This site on an archaeal MoaD/ThiS family protein poses a mixed chemical problem. A binder must cover an acidic helix end, glycine-containing loops that offer mostly backbone, and strands where charged and hydrophobic side chains lie close together. The binder here is an antibody Fv. All structures and binding outcomes below are computed, and none has been measured.

Target sequence: MQLKITSELNTIYFVNKFGSEKKQVPFPVSPNLKLMDIIPEISKKFGVSSQNICIANMGGQVLTATDLQKPIKEVVEEFGNSYDIIDRGIVG

Starting design: VH: QVQLVQSGAEVKKPGASVKVSCKASGYTYTYAEMHWVRQAPGQGLEWMGRIALLSGKTKYAPRLQDRVTMTRDTSTSTVYMELSSLRSEDTAVYYCARLDLGPLGPIYWGQGTTVTVSS VL: DVVMTQSPLSLPVTLGQPASISCKSSQSLFKYLRERGFNWFQQRPGQSPRRLIYELSKRESGVPDRFSGSGSGTDFTLKISRVEAEDVGVYYCMQMVDGSFTFGQGTRLEIK

Numbering is sequential along each chain, without an antibody scheme. Binder residues are labelled heavy-chain or light-chain, and unlabelled numbered residues are the target's. Each mutant is built on and compared with the reference, the best design so far.

## Mutant 1: light-chain R36T

Light-chain Arg36, in CDR-L1, forms a salt bridge with Asp84, hydrogen-bonds to the Asn57 backbone and lies against Met58. The predicted effect of R36T is sharply reduced engagement, so the starting design remains the reference.

No reliable binding mode emerges. Losing those interactions may be responsible, though this does not show that only arginine can serve here.

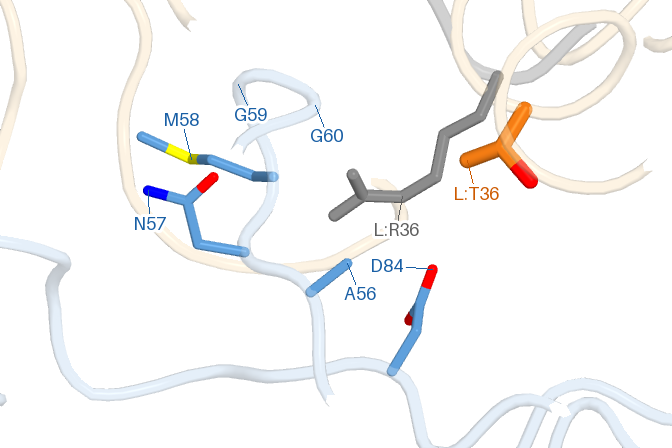
Light-chain R36T near Asn57, Met58 and Asp84, with the old side chain gray, the new one orange and target residues blue. These views use one predicted model apiece and draw its polar contacts as dashes; a bond that most other predictions lack is treated as absent in the text.

## Mutant 2: heavy-chain S55Y

Heavy-chain Ser55, in CDR-H2, rests against the helix residues Glu77 and Glu78. S55Y yields a binder predicted to grip far less firmly, and is dropped.

The complex cannot be placed with confidence. An aromatic ring probably needs more room than this close approach allows.

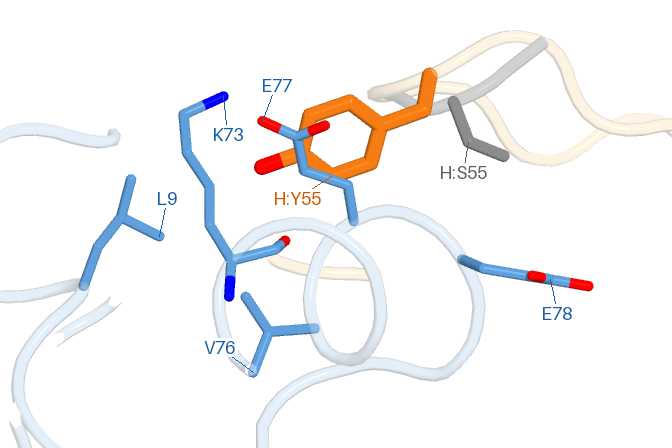
Heavy-chain S55Y laid onto the earlier design's pose, beside Glu77 and Glu78.

## Mutant 3: heavy-chain L54A+P106N, light-chain L29Y

Heavy-chain Leu54 contacts Glu77, while heavy-chain Pro106 and light-chain Leu29 have no steady partner on the target. The predicted outcome is a gain, and all three swaps enter the reference.

Heavy-chain Ala54 still meets Glu77, heavy-chain Asn106 stays clear, and light-chain Tyr29 grazes Gly92. Light-chain Gly99 gains a backbone hydrogen bond with Gly59, and light-chain Lys31 reaches Gly92. The loops may settle better, but no single swap can take the credit.

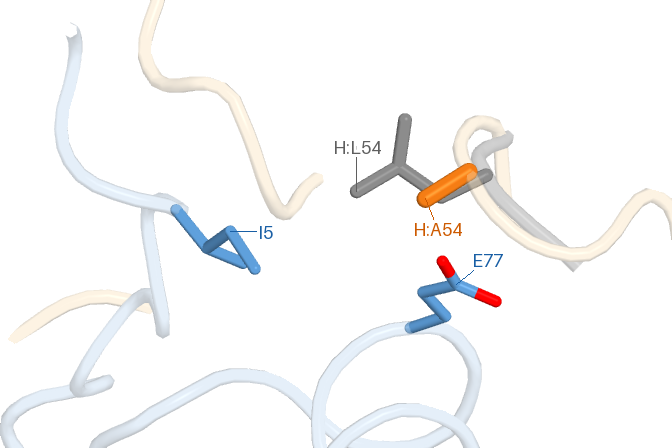
Heavy-chain L54A with Ile5 and Glu77.

## Mutant 4: heavy-chain P103N, light-chain R34S+D98E

Heavy-chain Pro103 lies against Tyr13 and Gln24, light-chain Arg34 brushes Gly92, and light-chain Asp98 skims Gly59 through Gln61. The swaps are expected to leave the complex about as strong, and are not kept.

Heavy-chain Asn103 hydrogen-bonds to Gln24, light-chain Glu98 makes a backbone bond with Gly60, and light-chain Ser34 has no steady contact. Hydrogen bonds disappear elsewhere, including one from heavy-chain Leu101 to Asn81, so gains and losses plausibly cancel.

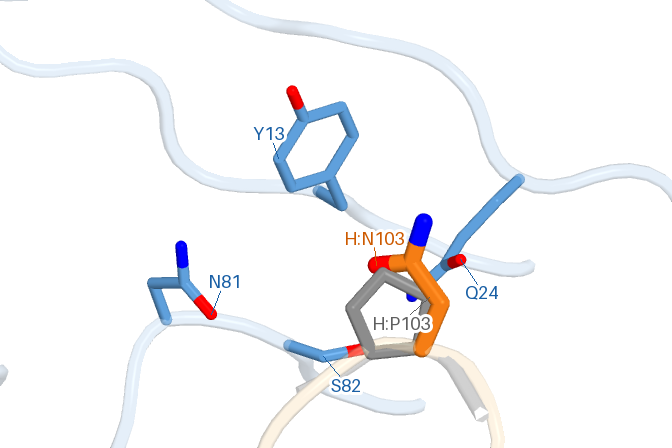
Heavy-chain P103N near Tyr13 and Gln24.

## Mutant 5: heavy-chain L99F, light-chain D98N

Heavy-chain Leu99 and light-chain Asp98 both lightly touch the loop around Gly59. Predicted binding is essentially unaffected, and the reference stands.

Heavy-chain Phe99 covers Met58 and Gly59, while light-chain Asn98 only grazes Gln61. The extra packing may be offset by the loss of the backbone bond between heavy-chain Leu101 and Asn81.

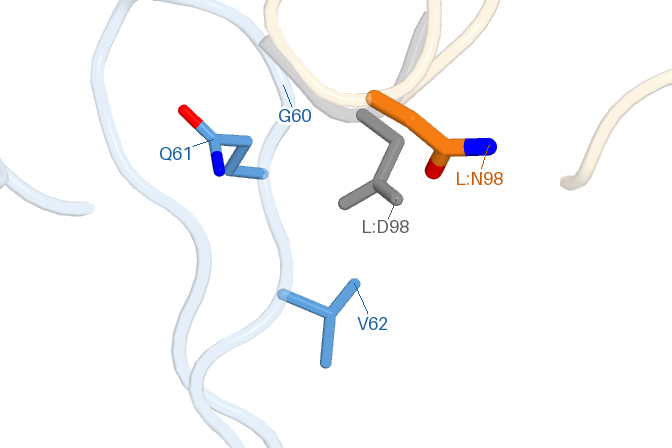
Light-chain D98N beside Gly60, Gln61 and Val62.

## Mutant 6: heavy-chain Y31H+L101F

Heavy-chain Tyr31 spreads across Val76, Glu77, Gly80 and Asn81. Heavy-chain Leu101, in CDR-H3, sits against Phe79 and Gly80 and bonds to the Asn81 backbone. Modelled engagement falls steeply, and the pair is discarded.

There is no dependable pose to inspect. Both swaps alter the fit around Gly80, and this mutant cannot separate their effects.

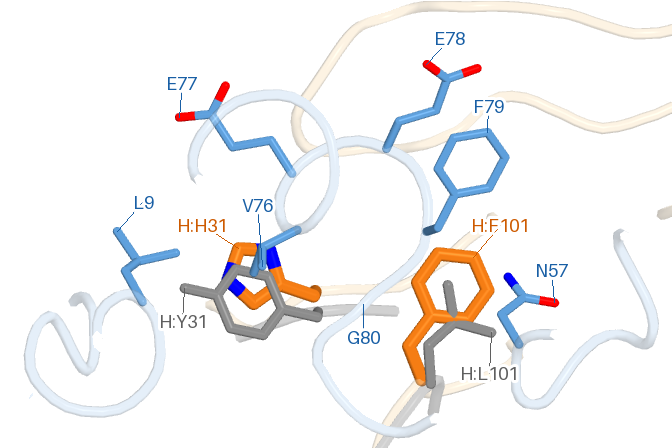
Heavy-chain Y31H+L101F around Val76, Glu77, Phe79 and Gly80.

## Mutant 7: heavy-chain L101N+G102V+G105M

Heavy-chain Leu101 covers Phe79 and Gly80, heavy-chain Gly102 skims Met58, Asn81 and Ser82, and heavy-chain Gly105 brushes Met58. The resulting binder is predicted to hold much less firmly, and is set aside.

Again the pose is unresolved. Asparagine removes hydrophobic surface, and replacing two glycines may deny CDR-H3 the backbone shape it needs.

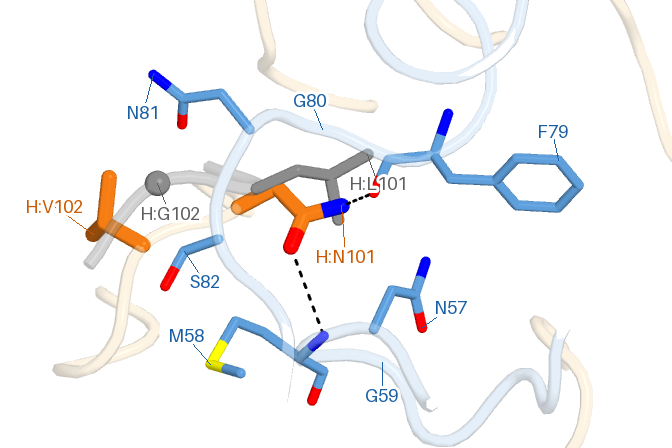
Heavy-chain L101N+G102V near Met58, Phe79, Gly80 and Asn81.

## Mutant 8: heavy-chain S55A, light-chain R36S

Heavy-chain Ser55 now contacts just Glu77. Light-chain Arg36 touches Met58 and pairs with Asp84, but sits near the similarly charged Lys17. The computed outcome is a gain, making this the reference.

Heavy-chain Ala55 meets Glu77 and Glu78 and forms a backbone bond with Glu77. Light-chain Ser36 hydrogen-bonds to Lys17 and Asp84, and light-chain Glu55 gains a salt bridge with Lys17. Relief of charge repulsion may contribute, yet threonine also removed that charge and fared badly. Its branching or the different background could matter; the contacts do not say.

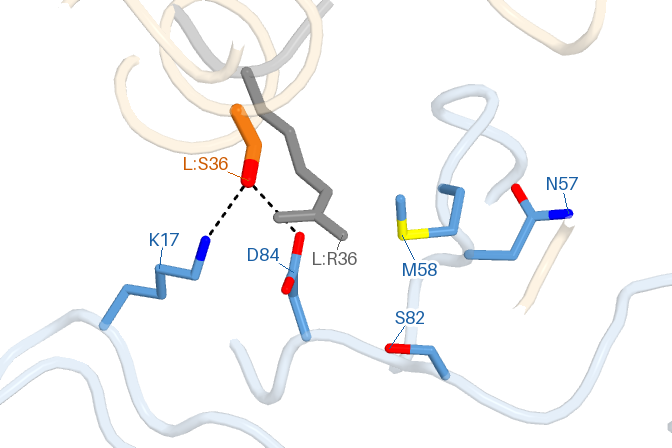
Light-chain R36S with Lys17, Met58 and Asp84.

## Mutant 9: heavy-chain L101H, light-chain Y32W

Heavy-chain Leu101 rests on Phe79 and Gly80, while light-chain Tyr32 now only grazes Lys17 and Ile86. The pair is expected to weaken the complex, and is not adopted.

Heavy-chain His101 hydrogen-bonds to the backbone of Phe79 and Gly80, and light-chain Trp32 contacts Phe18, Ala56, Asp84 and Ile86. However, heavy-chain Pro103 loses Tyr13 and its bond to Gln24, and light-chain Leu33 loses Ile86. The new rings may gain contacts at their neighbours' expense.

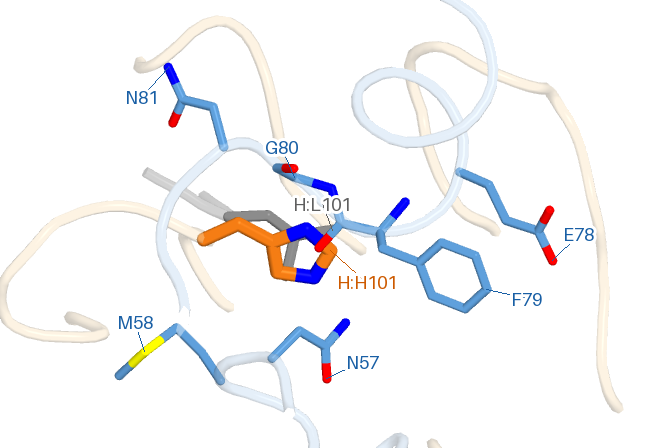
Heavy-chain L101H beside Phe79, Gly80 and Asn81.

## Mutant 10: heavy-chain A55L, light-chain Y32S

Heavy-chain Ala55 bonds to the Glu77 backbone, and light-chain Tyr32 brushes Lys17 and Ile86. Predicted binding suffers, so the reference is unchanged.

Heavy-chain Leu55 touches Glu77 and Glu78 without the backbone bond, perhaps because its bulk holds the loop away. Light-chain Ser32 contacts Lys17 and Ile86, but light-chain Glu55 loses its salt bridge with Lys17. Either loss could matter.

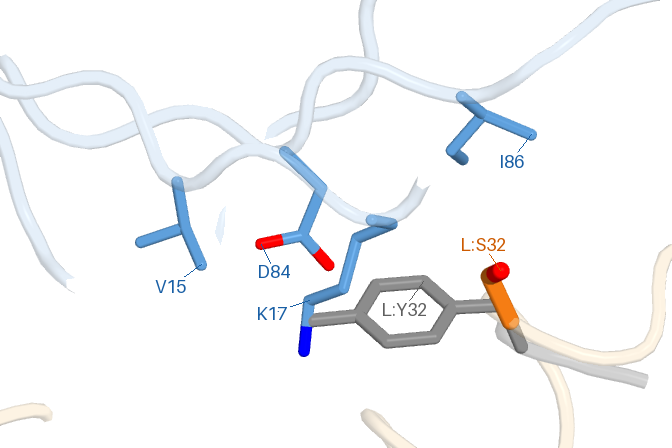
Light-chain Y32S near Lys17, Asp84 and Ile86.

## Mutant 11: heavy-chain L101F

Heavy-chain Leu101, against Phe79 and Gly80, is now swapped alone. Predicted engagement is greatly reduced, and leucine stays.

Phenylalanine reaches the same two residues but loses the backbone bond with Asn81. Heavy-chain Pro103 gives up Tyr13 and its bond to Gln24, and light-chain Ser36 its bond to Asp84. The rigid ring appears to unsettle both chains, so hydrophobicity alone is not enough here.

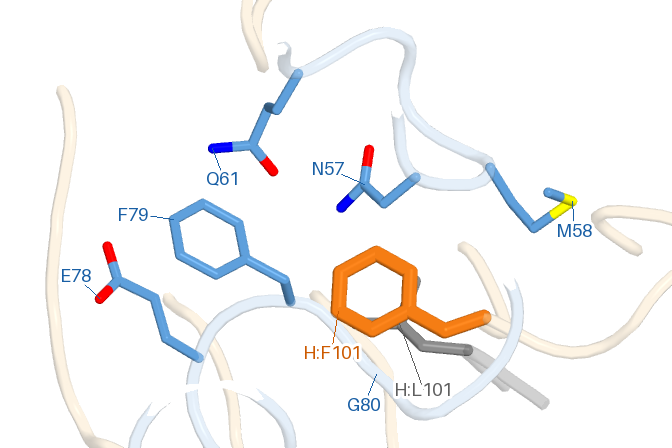
Heavy-chain L101F with Met58, Phe79 and Gly80.

## Mutant 12: heavy-chain E33Y

Heavy-chain Glu33, in CDR-H1, scarcely reaches Gln61. E33Y yields a binder predicted to grip more firmly, which becomes the reference.

Tyrosine hydrogen-bonds to Asn57, Gln61 and the Glu78 backbone. Heavy-chain Ala52 also gains contact with Glu78, heavy-chain Leu101 with Met58, and light-chain Leu33 with Val62. The longer side chain probably helps by linking the target's loop and helix while removing a negative charge near an acidic patch.

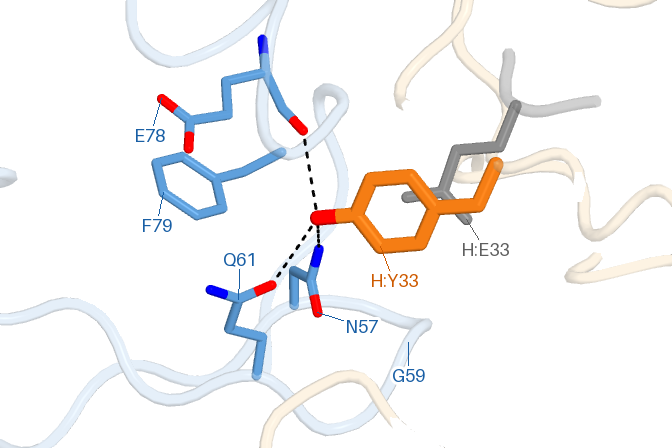
Heavy-chain E33Y among Asn57, Gln61 and Glu78.

## Mutant 13: heavy-chain L101K, light-chain F30K

Heavy-chain Leu101 now contacts Met58, Phe79 and Gly80, and light-chain Phe30 lies against Arg88. The predicted outcome is a wash, and neither swap is kept.

The pose shifts, with light-chain Lys30 meeting Ile90. Heavy-chain Lys101 loses the leucine's packing but keeps the backbone bond with Asn81. A flexible side chain may be easier to accommodate here than a ring.

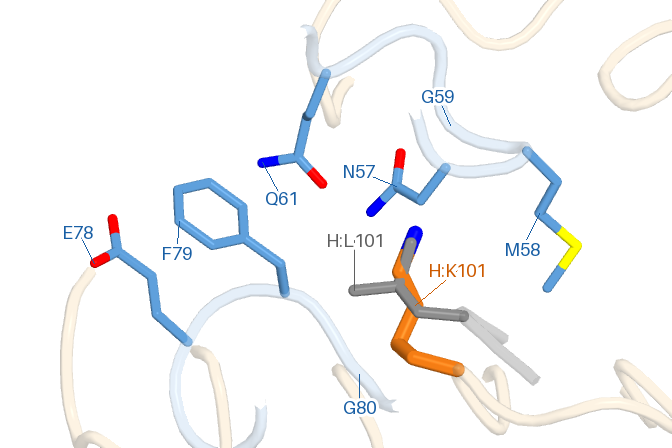
Heavy-chain L101K near Met58, Phe79 and Gly80.

## Mutant 14: heavy-chain D100E, light-chain L33F+E55D

Heavy-chain Asp100 grazes Met58, light-chain Leu33 contacts Val62 and Ile86, and light-chain Glu55 pairs with Lys17. The swaps are expected to leave binding about the same, and the reference holds.

Heavy-chain Glu100 still grazes Met58, light-chain Phe33 has no steady contact, and the shorter light-chain Asp55 loses the salt bridge. The contacts do not explain why this costs so little.

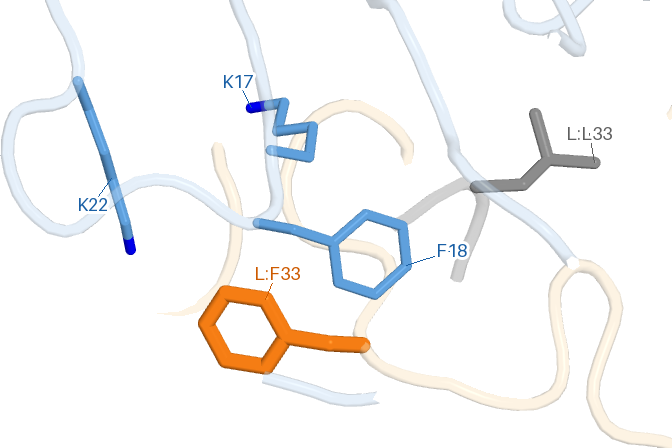
Light-chain L33F, with the old binder laid onto the new pose, near Lys17, Phe18 and Lys22.

## Mutant 15: heavy-chain Y33Q, light-chain F30L+S36K

Heavy-chain Tyr33 bonds to Asn57, Gln61 and Glu78, light-chain Phe30 contacts Arg88, and light-chain Ser36 bonds to Asp84. Modelled binding suffers, and the swaps are dropped.

Heavy-chain Gln33 keeps only the Gln61 bond, and light-chain Leu30 leaves Arg88. Light-chain Lys36 forms a salt bridge with Asp84 but returns positive charge beside Lys17. Any of these could contribute.

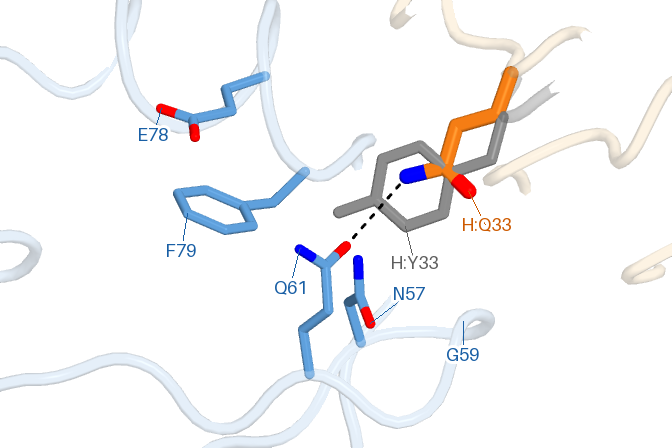
Heavy-chain Y33Q with Asn57, Gln61 and Glu78.

## Mutant 16: heavy-chain A55Y+G102N

Heavy-chain Ala55 sits against Glu77 and Glu78, and heavy-chain Gly102 skims Met58, Asn81 and Ser82. The computed effect is reduced engagement, leaving the reference in place.

Heavy-chain Tyr55 keeps both neighbours but loses the Glu77 backbone bond, as leucine did. Heavy-chain Asn102 no longer reaches Asn81. Bulk against the helix is again a plausible cause, though not isolated here.

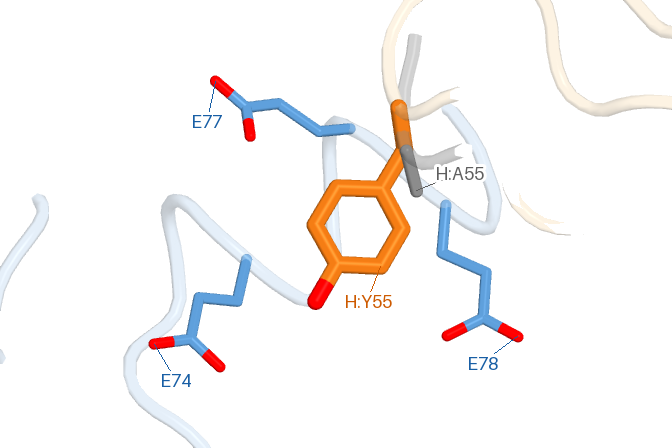
Heavy-chain A55Y beside Glu74, Glu77 and Glu78.

## Mutant 17: heavy-chain A55S

Heavy-chain Ala55, which contacts Glu77 and Glu78, reverts to serine. This binder is predicted to grip about as firmly, and alanine is retained.

Serine touches only Glu77 and lacks the backbone bond. Small size therefore seems more important than that bond. The gain in mutant 8 may have owed more to light-chain R36S, although the background has since changed.

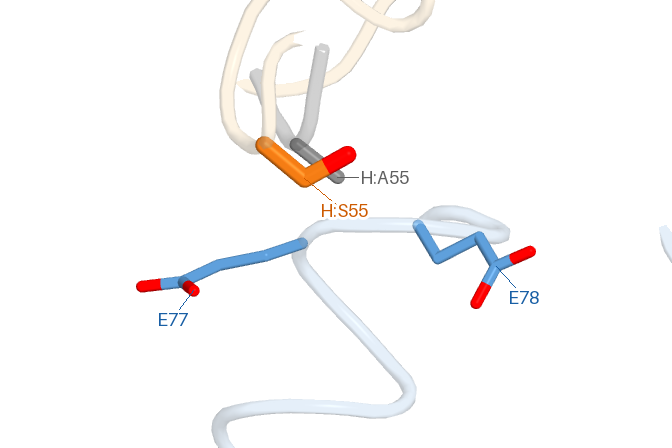
Heavy-chain A55S with Glu77 and Glu78.

## Mutant 18: heavy-chain Y29F+G102P

Heavy-chain Tyr29 hydrogen-bonds to Asn81, and heavy-chain Gly102 lightly touches Met58, Asn81 and Ser82. The predicted outcome is a large loss, and both swaps are discarded.

Heavy-chain Phe29, lacking the hydroxyl, loses its bond and merely brushes Leu3. Heavy-chain Pro102 meets Met58 while heavy-chain Leu101 leaves it, and light-chain contacts with Val62 and Lys17 are lost. The missing bond, a proline-constrained loop or both may be responsible.

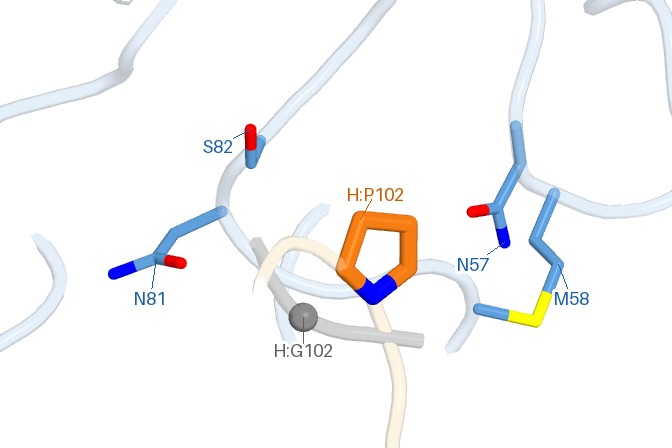
Heavy-chain G102P near Met58, Asn81 and Ser82.

## The best design and what the target wants

Mutant 12 is the best design, with a confidently modelled interface and far better predicted binding than the start. It carries heavy-chain E33Y+L54A+S55A+P106N and light-chain L29Y+R36S.

Final design: VH: QVQLVQSGAEVKKPGASVKVSCKASGYTYTYAYMHWVRQAPGQGLEWMGRIALAAGKTKYAPRLQDRVTMTRDTSTSTVYMELSSLRSEDTAVYYCARLDLGPLGNIYWGQGTTVTVSS VL: DVVMTQSPLSLPVTLGQPASISCKSSQSYFKYLRESGFNWFQQRPGQSPRRLIYELSKRESGVPDRFSGSGSGTDFTLKISRVEAEDVGVYYCMQMVDGSFTFGQGTRLEIK

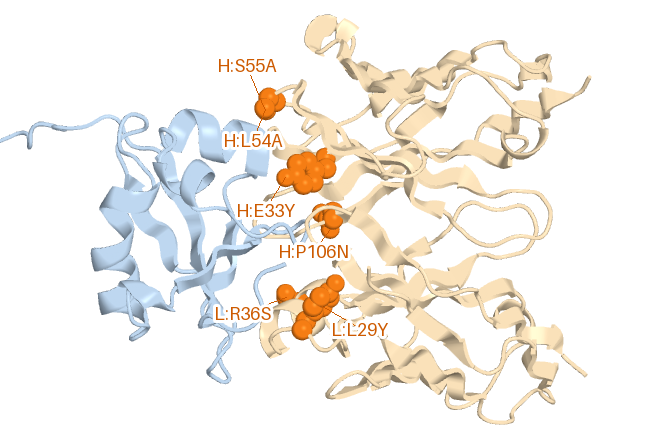
The final complex, with the target pale blue, the binder pale orange and side chains that differ from the start as orange spheres.

The predictions favor a heavy chain fitted closely around Val76 through Asn81. Heavy-chain Tyr33, linking Asn57, Gln61 and Glu78, gives the only gain traced to a single swap. Heavy-chain Tyr31 supplies broad packing and heavy-chain Tyr29 a bond to Asn81, though neither was changed alone. Heavy-chain Lys57 pairs with Glu78 and remains untested.

Heavy-chain position 55 is best kept small, as alanine or serine. Heavy-chain position 101 suits leucine with its backbone bonded to Asn81; lysine is tolerated in one combination, but rings are best avoided. Heavy-chain Gly102 is worth keeping, since every mutant replacing it fares worse, albeit alongside other swaps.

At light-chain position 36, the predictions favor serine, which bonds to Asp84 without placing positive charge beside Lys17, and threonine is not a safe substitute. The contacts of light-chain Leu33 and light-chain Glu55 appear more dispensable. Across this site, added bulk is favored only where it reaches new partners without displacing those already engaged.